The target was a YggL family protein from Betaproteobacteria. Its site combined a hydrophobic patch, formed by a helix and neighbouring strands, with loops bearing aromatic and charged side chains. The binder was an antibody Fv.

Target sequence: MPLPANKQRSRRQRKKMHIGEFQELGFEYEVTPAAELAPQEQEVLMEKFLEEIILPRGLMLGGWLNDGFVSAFPRGSATEEDRQAVEAWLKAHVNGAQVKLSALKDAWYVED

Starting design: VH: QVQLVQSGAEVKKPGASVKVSCKASGYFFLTNPLNWVRQATGQGLEWMGWMQPLYGETGYAQKFQGRVTMTRNTSISTAYMELSSLRSEDTAVYYCARRLNPRELKRDNGQPVWGQGTTVTVSS VL: QSVLTQPPSVSAAPGQKVTISCSGSSSNTGRYVIYWYQQLPGTAPKLLIYSNKKRPSGIPDRFSGSKSGTSATLGITGLQTGDEADYYCGTPDSDNPFDVVFGGGTKLTVL

A model of the two together, with the target as the first chain:
């Protein structure tokens, strides 16, 4: 008799673990400025970033101006539209910067 | 440099409340959850809860639900933990701490930071 | 209600190596990263290991971490008397990603 597929989880378990249909997605960004920014200048840009994109879109940010992880708050996933908006904002406001974003990826689990 | 500076020691009687402050500097206060952890003498670390400054949302350990309130004043980058209905077993050192989580993987100055601790003594 | 289990104490002689285990419960499935903290007597805890095996700047490579399934291990080689401390593992809770679960702590004695 084959062993049961006991790796399958109930809906309640999947919801608690944020897997399957309850997976929550976010994305990373990385910004390399053309020239080093002063600490105060970075703080001003971070505040503007939060006010113009992160807060209005119901997102949460971990990290700093030069790299971070964006996810939905308190629940749910960041969307491709969110990802595109963040990319556009960073390109427009960090002069001369190289901006890289990841695809949408799991917001809860870190690669081993 | 990332720094968390806490308010001074408190002596309280049973039934009173205590409010401990934690001023943050050297990192972006709004985007980093802040934790409160306590430790009675000779005991292990006991997590009390977290507060996310961006929205002011909190999550409290079940043991403290109904007795703890965690707040912040974003204009001065300061977090607060208030514990009410104090008992002798609440005598402990109380820490604020910034923790790493999967959503903040890339940016800190190389380590999470703990405040220096605030001793709260509850005695009759 | 996750629980992380650590041995209450370990000991070894200077220059030797020691490991400290941290075992998760069923509600902590080991899908989350594990952090390790050192607490020297009379001080606040200090991060030794994050994301299972990564060392912050300033932590010597004689401290190492690993994780397999729901169990994690802190390794310390070349033991020094200054390593006498309490060691805690920590991890996010499975129900709330910002919640933290600590192990009960392990007292390391260097004999």
């Amino acid at each position: 008799m084959p062993l049961p597929a006991n790796k399958q989880r109930s809906r309640r378990q999947r919801k608690k673990m944020h897997i399957g249909e309850f997976q929550e997605l976010g994305f990373e960004y990385e910004v390399t400025p053309a020239a080093e920014l002063a600490p105060q200048e970075q703080e001003v840009l971070m505040e503007k970033f939060l006010e113009e994109i992160i807060l209005p879109r119901g997102l949460m940010l971990g990290g700093w101006l030069n790299d971070g992880f964006v996810s939905a708050f308190p629940r749910g996933s960041a969307t491709e539209e969110d990802r595109q908006a963040v990319e556009a904002w960073l390109k427009a406001h960090v002069n001369g910067a190289q901006v890289k974003l990841s695809a949408l990826k799991d917001a809860w689990y870190v690669e081993d | 440099q990332v720094q968390l500076v806490q308010s001074g020691a408190e002596v309280k009687k049973p039934g009173a409340s205590v409010k401990v402050s934690c001023k943050a500097s050297g990192y972006f206060f709004l985007t980093n959850p802040l934790n409160w952890v306590r430790q009675a003498t000779g005991q292990g670390l006991e997590w009390m809860g977290w507060m996310q400054p961006l929205y002011g949302e909190t999550g409290y350990a079940q043991k403290f639900q109904g007795r703890v309130t965690m707040t912040r004043n974003t204009s001065i980058s300061t977090a607060y933990m208030e514990l009410s209905s104090l008992r002798s077993e609440d005598t402990a050192v109380y820490y604020c701490a910034r923790r790493l989580n999967p959503r903040e993987l890339k940016r800190d100055n190389g380590q999470p930071v703990w405040g220096q601790g605030t001793t709260v003594t509850v005695s009759s | 209600q996750s629980v992380l289990t650590q041995p209450p104490s370990v000991s070894a002689a200077p220059g030797q190596k020691v490991t400290i285990s941290c075992s998760g419960s069923s509600s902590n499935t080991g899908r989350y990263v594990i952090y390790w903290y050192q607490q020297l007597p009379g001080t606040a805890p200090k991060l030794l290991i994050y994301s299972n095996k990564k060392r912050p700047s300033g932590i010597p490579d004689r401290f190492s971490g690993s994780k397999s399934g729901t169990s994690a291990t802190l390794g310390i080689t070349g033991l020094q008397t200054g390593d006498e401390a309490d060691y805690y593992c920590g991890t996010p809770d499975s129900d709330n990603p910002f919640d933290v679960v600590f192990g009960g702590g392990t007292k390391l004695t260097v004999l």

All structures and binding outcomes here were computed predictions, and none was measured experimentally. Numbering runs sequentially along each chain. Binder residues are marked heavy or light, and all others are the target's. Each candidate was built from and compared with the template, the best design so far.

## Candidate 1

Light D95S replaced a CDR-L3 aspartate that lay against K16. It was predicted to be tolerated and was not adopted. The serine only grazed K16, H18 and W108, suggesting that the negative charge had contributed little.

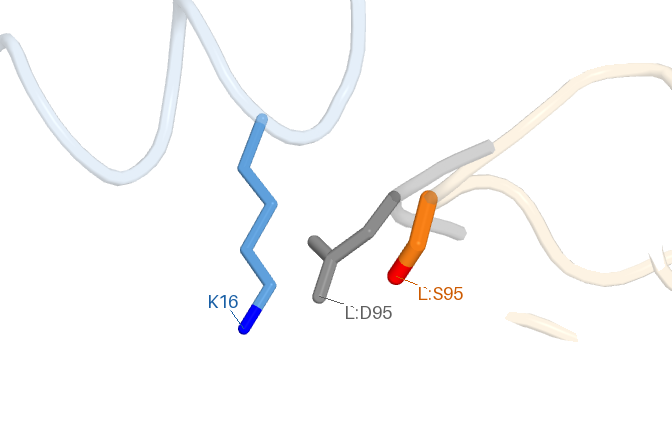
Light D95S beside target K16, with the old side chain gray, the new one orange and the target blue. The close-ups each come from a single predicted structure, whose polar contacts are dashed; a bond that most other predictions lack is treated as absent in the text.

## Candidate 2

Heavy T31V, P33I and R103Q were combined. The threonine had touched L50 and L61, the proline had touched M60, and the arginine had hydrogen-bonded to the A107 backbone. The set was predicted to stabilize the complex and became the template. In a shifted pose, the valine met L50, the isoleucine brushed M60 and the glutamine rested on W108. Valine may have suited the nonpolar patch better than threonine, but no replacement was isolated.

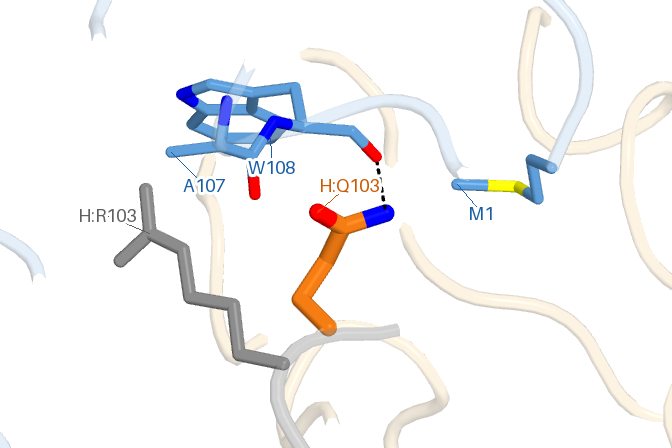
Heavy R103Q near target M1, A107 and W108, with the old binder laid onto the new pose.

## Candidate 3

Heavy Y55L and K106R were joined by light T29L. The tyrosine, in CDR-H2, had contacted L55, G58, L59 and F73 and hydrogen-bonded to the L59 backbone. The lysine had formed a salt bridge with E28, while the threonine had no regular partner. The candidate scored far below the template and could not be placed reliably on the target. One possible cause was that leucine lacks tyrosine's ring and hydrogen-bonding hydroxyl.

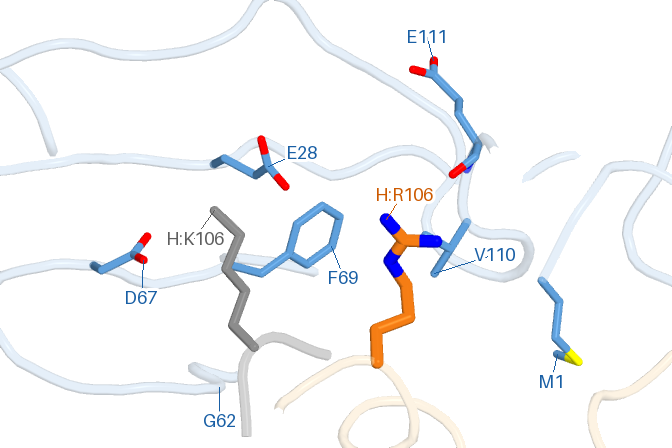
Heavy K106R near target E28, D67 and F69, with the variant laid onto the earlier pose.

## Candidate 4

Heavy Y55I replaced the same tyrosine, alongside light R31Q, Y32W and D95Q. Light R31 and Y32 had grazed M17, the latter also Y109, while light D95 had touched K16 and made a backbone hydrogen bond to R75. The combination was predicted to be severely damaging and was dropped. No dependable binding mode emerged. Loss of heavy Y55 was again a plausible, unisolated cause.

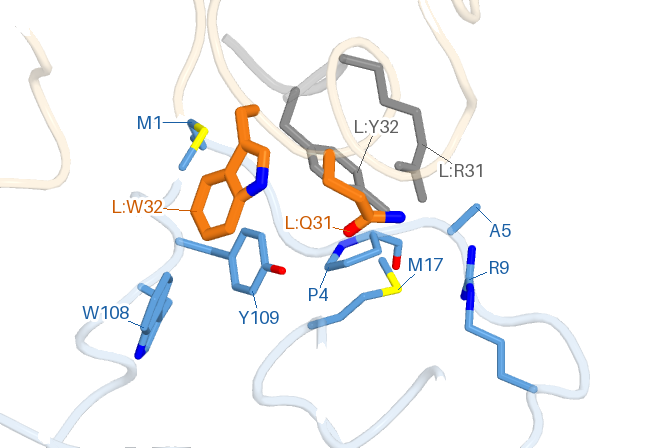
Light R31Q and Y32W near target M17, W108 and Y109, with the variant laid onto the earlier pose.

## Candidate 5

Heavy R99Y replaced an arginine at the base of CDR-H3 that had no persistent target contact. It was predicted to stabilize the complex greatly and was carried forward. The tyrosine had no persistent contact either, but the pose moved: heavy F28 reached E43, light R31 reached target L3, and heavy Q103 left W108. These contacts did not explain so large a gain, which may have arisen indirectly through loop shape.

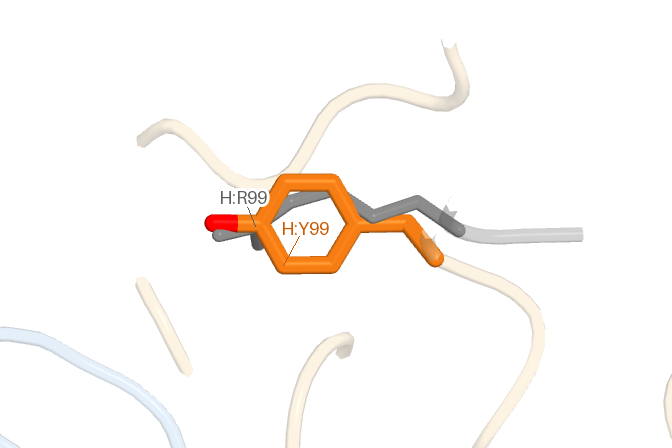
Heavy R99Y, with no target residue close enough to be drawn.

## Candidate 6

Heavy F28Y, Y55R and N101G came together. The phenylalanine had touched E43, M46 and W64, the tyrosine had hydrogen-bonded to the I54 and L59 backbones, and the asparagine had no stable contact. The set was predicted to destabilize the complex severely and was discarded. Its placement was uncertain. A charge in the tyrosine's largely nonpolar niche was probably unfavourable, and glycine may also have loosened CDR-H3.

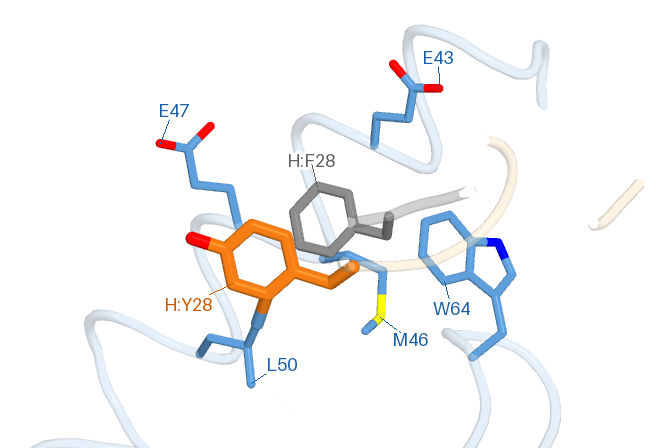
Heavy F28Y among target E43, M46, E47, L50 and W64.

## Candidate 7

Heavy N32F, E104Y and D108E replaced residues without lasting target contacts, and light D95S was repeated beside K16. This candidate scored above the template and succeeded it. Both new rings lay against G63 and W64, and the tyrosine also reached G62 and F69. Heavy Q103 gained F69 and hydrogen bonds to the D106 and Y109 backbones. Heavy E108 stayed unengaged, and light S95 kept K16. Glycines leave the backbone accessible to flat rings, which may explain the joint gain.

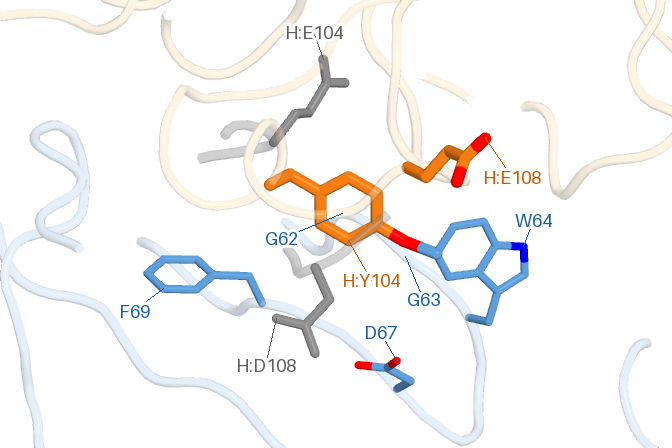
Heavy E104Y and D108E near target G62, G63, W64, D67 and F69, with the old binder laid onto the new pose.

## Candidate 8

Heavy L54E was combined with light Y32D and S51L. The leucine had rested on L55 and the tyrosine on W108, while the serine had skimmed D112. The replacements were predicted to be damaging and were not kept. The glutamate still touched L55, the aspartate lost W108, and the new leucine met V110. Placing carboxylates beside hydrophobic side chains was a likely cost.

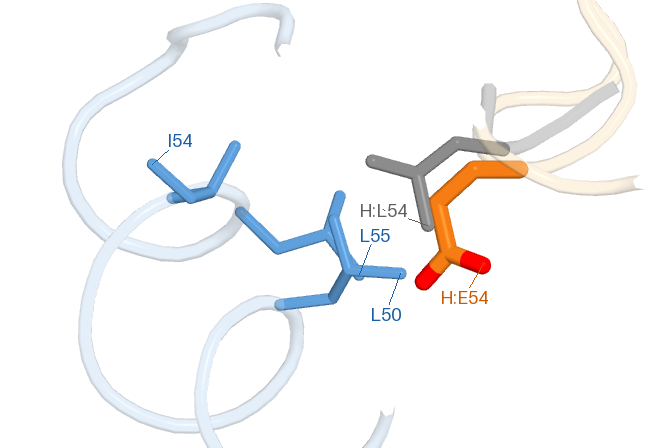
Heavy L54E beside target L50, I54 and L55.

## Candidate 9

Heavy V31M, Y55L and N109F replaced the valine on L50 and L61, the tyrosine bonded to L59, and an asparagine on W64. A large destabilization was predicted, so the template stood. The complex could not be modelled with confidence. This fitted the earlier losses of heavy Y55, although the two bulkier side chains might also have crowded the interface.

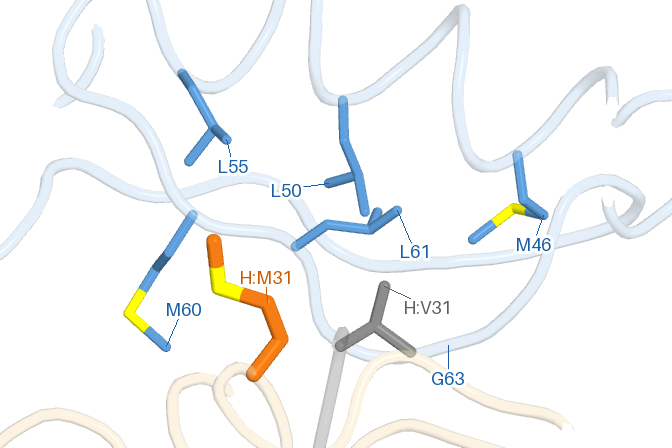
Heavy V31M near target M46, L50, L55 and L61.

## Candidate 10

Heavy F28Y and I33M accompanied light V33I and F98D. Heavy F28 had touched Q42, E43, M46 and W64, and heavy I33 had brushed M60. Light V33 had met V110, and light F98 had contacted M60, F73, P74 and W108. The candidate scored level with the template, which was retained. The tyrosine lay on M46, L50 and W64, the methionine on M60, and the new isoleucine on W108 and Y109, while the aspartate disengaged. New contacts, including a salt bridge from light K53 to D112, may have offset the lost ring.

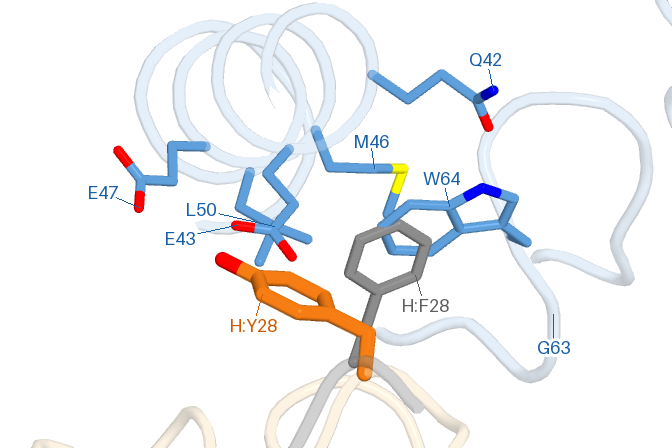
Heavy F28Y near target Q42, E43, M46, L50 and W64.

## Candidate 11

Heavy V31I, I33Y, E57R and N109V altered residues that had touched, respectively, L50 and L61, M60 (faintly), F73 and W64. They were predicted to be highly damaging and were set aside. No reliable pose was found, even with heavy Y55 present. Extra bulk in CDR-H1 or loss of heavy N109, both shared with candidate 9, could have been responsible.

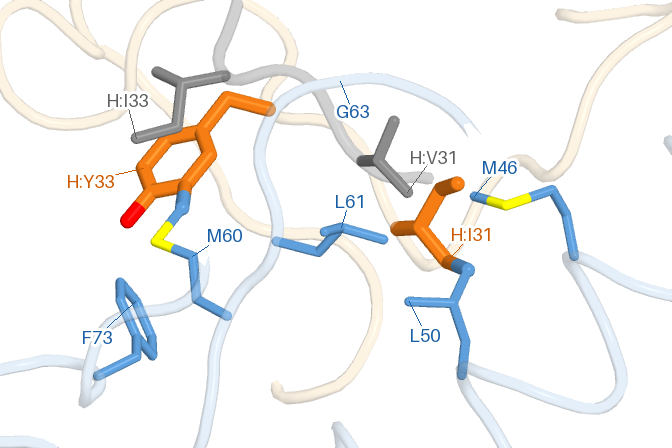
Heavy V31I and I33Y near target L50, M60, L61 and F73.

## Candidate 12

Heavy F32Y and I33M were tried with light S94Q and S95E. The phenylalanine had covered G63 and W64, and the isoleucine had grazed M60. Light S94 had made a backbone hydrogen bond to H18, and light S95 had touched K16. The set was predicted to be tolerated, leaving the template unchanged. The tyrosine met G62 and hydrogen-bonded to the G63 backbone, the methionine made no lasting contact, and light E95 took over the H18 bond. Similar interactions appeared to have been exchanged.

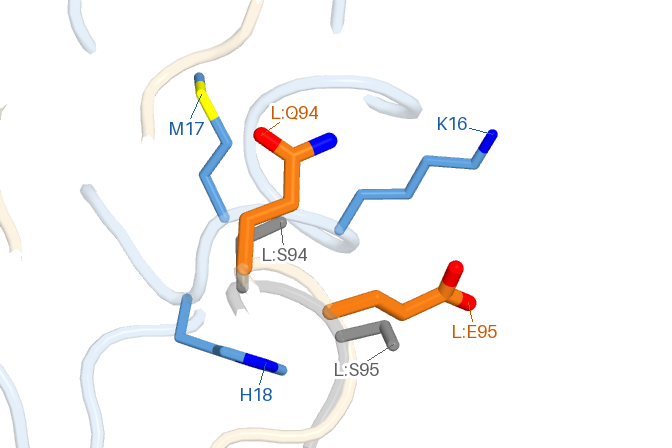
Light S95E and S94Q beside target K16, M17 and H18.

## Candidate 13

Heavy L100V shortened a residue with no regular target partner, and light R31G removed a side chain lying on M17 and Y109. The pair was predicted to be advantageous and entered the template. Neither new residue held a contact, but the pose shifted. Heavy F28 left Q42 and E43 and, with heavy L54, reached L50, while heavy F32 traded W64 for G62. Better seating on the hydrophobic patch was a possible explanation.

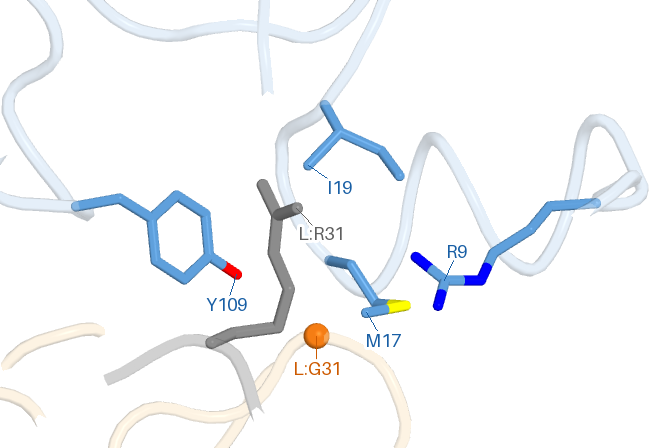
Light R31G near target R9, M17, I19 and Y109.

## Candidate 14

Heavy E57A truncated a CDR-H2 glutamate that lay against F73. It scored about the same as the template and was not taken up. Alanine still touched F73, suggesting that the carboxylate was dispensable.

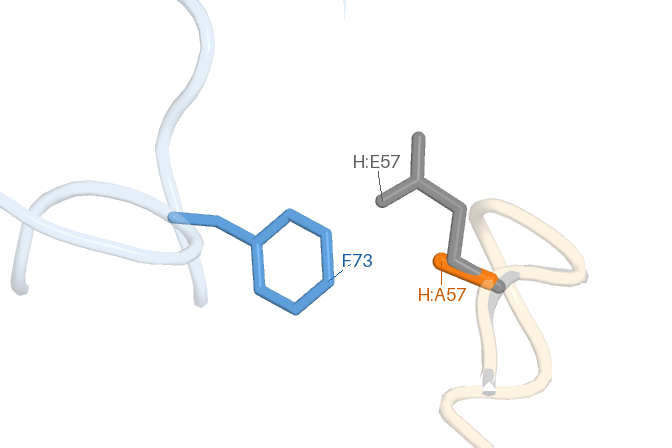
Heavy E57A beside target F73.

## The resulting design

Candidate 13 was the best overall, scoring far above the start with a confidently predicted interface. It carried heavy T31V, N32F, P33I, R99Y, L100V, R103Q, E104Y and D108E, and light R31G and D95S.

Final design: VH: QVQLVQSGAEVKKPGASVKVSCKASGYFFLVFILNWVRQATGQGLEWMGWMQPLYGETGYAQKFQGRVTMTRNTSISTAYMELSSLRSEDTAVYYCARYVNPQYLKRENGQPVWGQGTTVTVSS VL: QSVLTQPPSVSAAPGQKVTISCSGSSSNTGGYVIYWYQQLPGTAPKLLIYSNKKRPSGIPDRFSGSKSGTSATLGITGLQTGDEADYYCGTPDSSNPFDVVFGGGTKLTVL

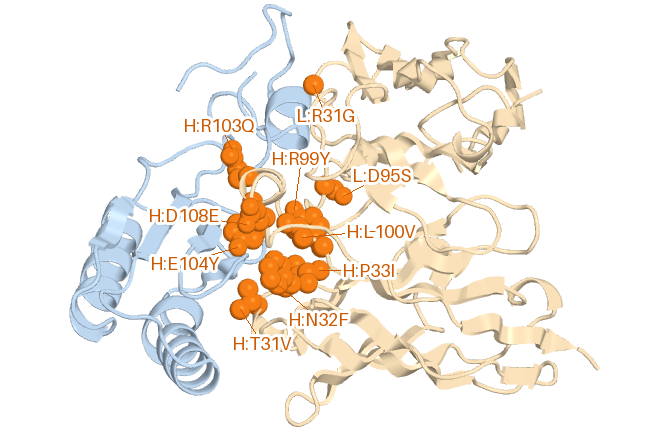
The final complex, with the target pale blue, the binder pale orange and side chains that differ from the start as orange spheres.

The predictions favoured nonpolar side chains at heavy 28, 30, 31 and 54 around L50, and tyrosine at heavy 55, touching L55 and F73 and bonded to the L59 backbone. They also favoured aromatic rings at heavy 32 and 104 over G62 and G63, although these arrived together. Polar contacts adjoined this core: heavy N101 and Q103 bonded to the backbone of the target's C-terminal loop, and heavy K106 and R107 paired with the acidic group of E28, E30 and D67. Tyrosine at heavy 99 gave the only gain traceable to a single replacement, without a direct contact.

Heavy 57 accepted alanine, and light 95 accepted several polar residues. The predictions argued most consistently against replacing heavy Y55. More tentatively, they disfavoured enlarging heavy V31, replacing heavy N109, and placing acids at heavy 54 or light 32. Each of these cautions came from combined replacements.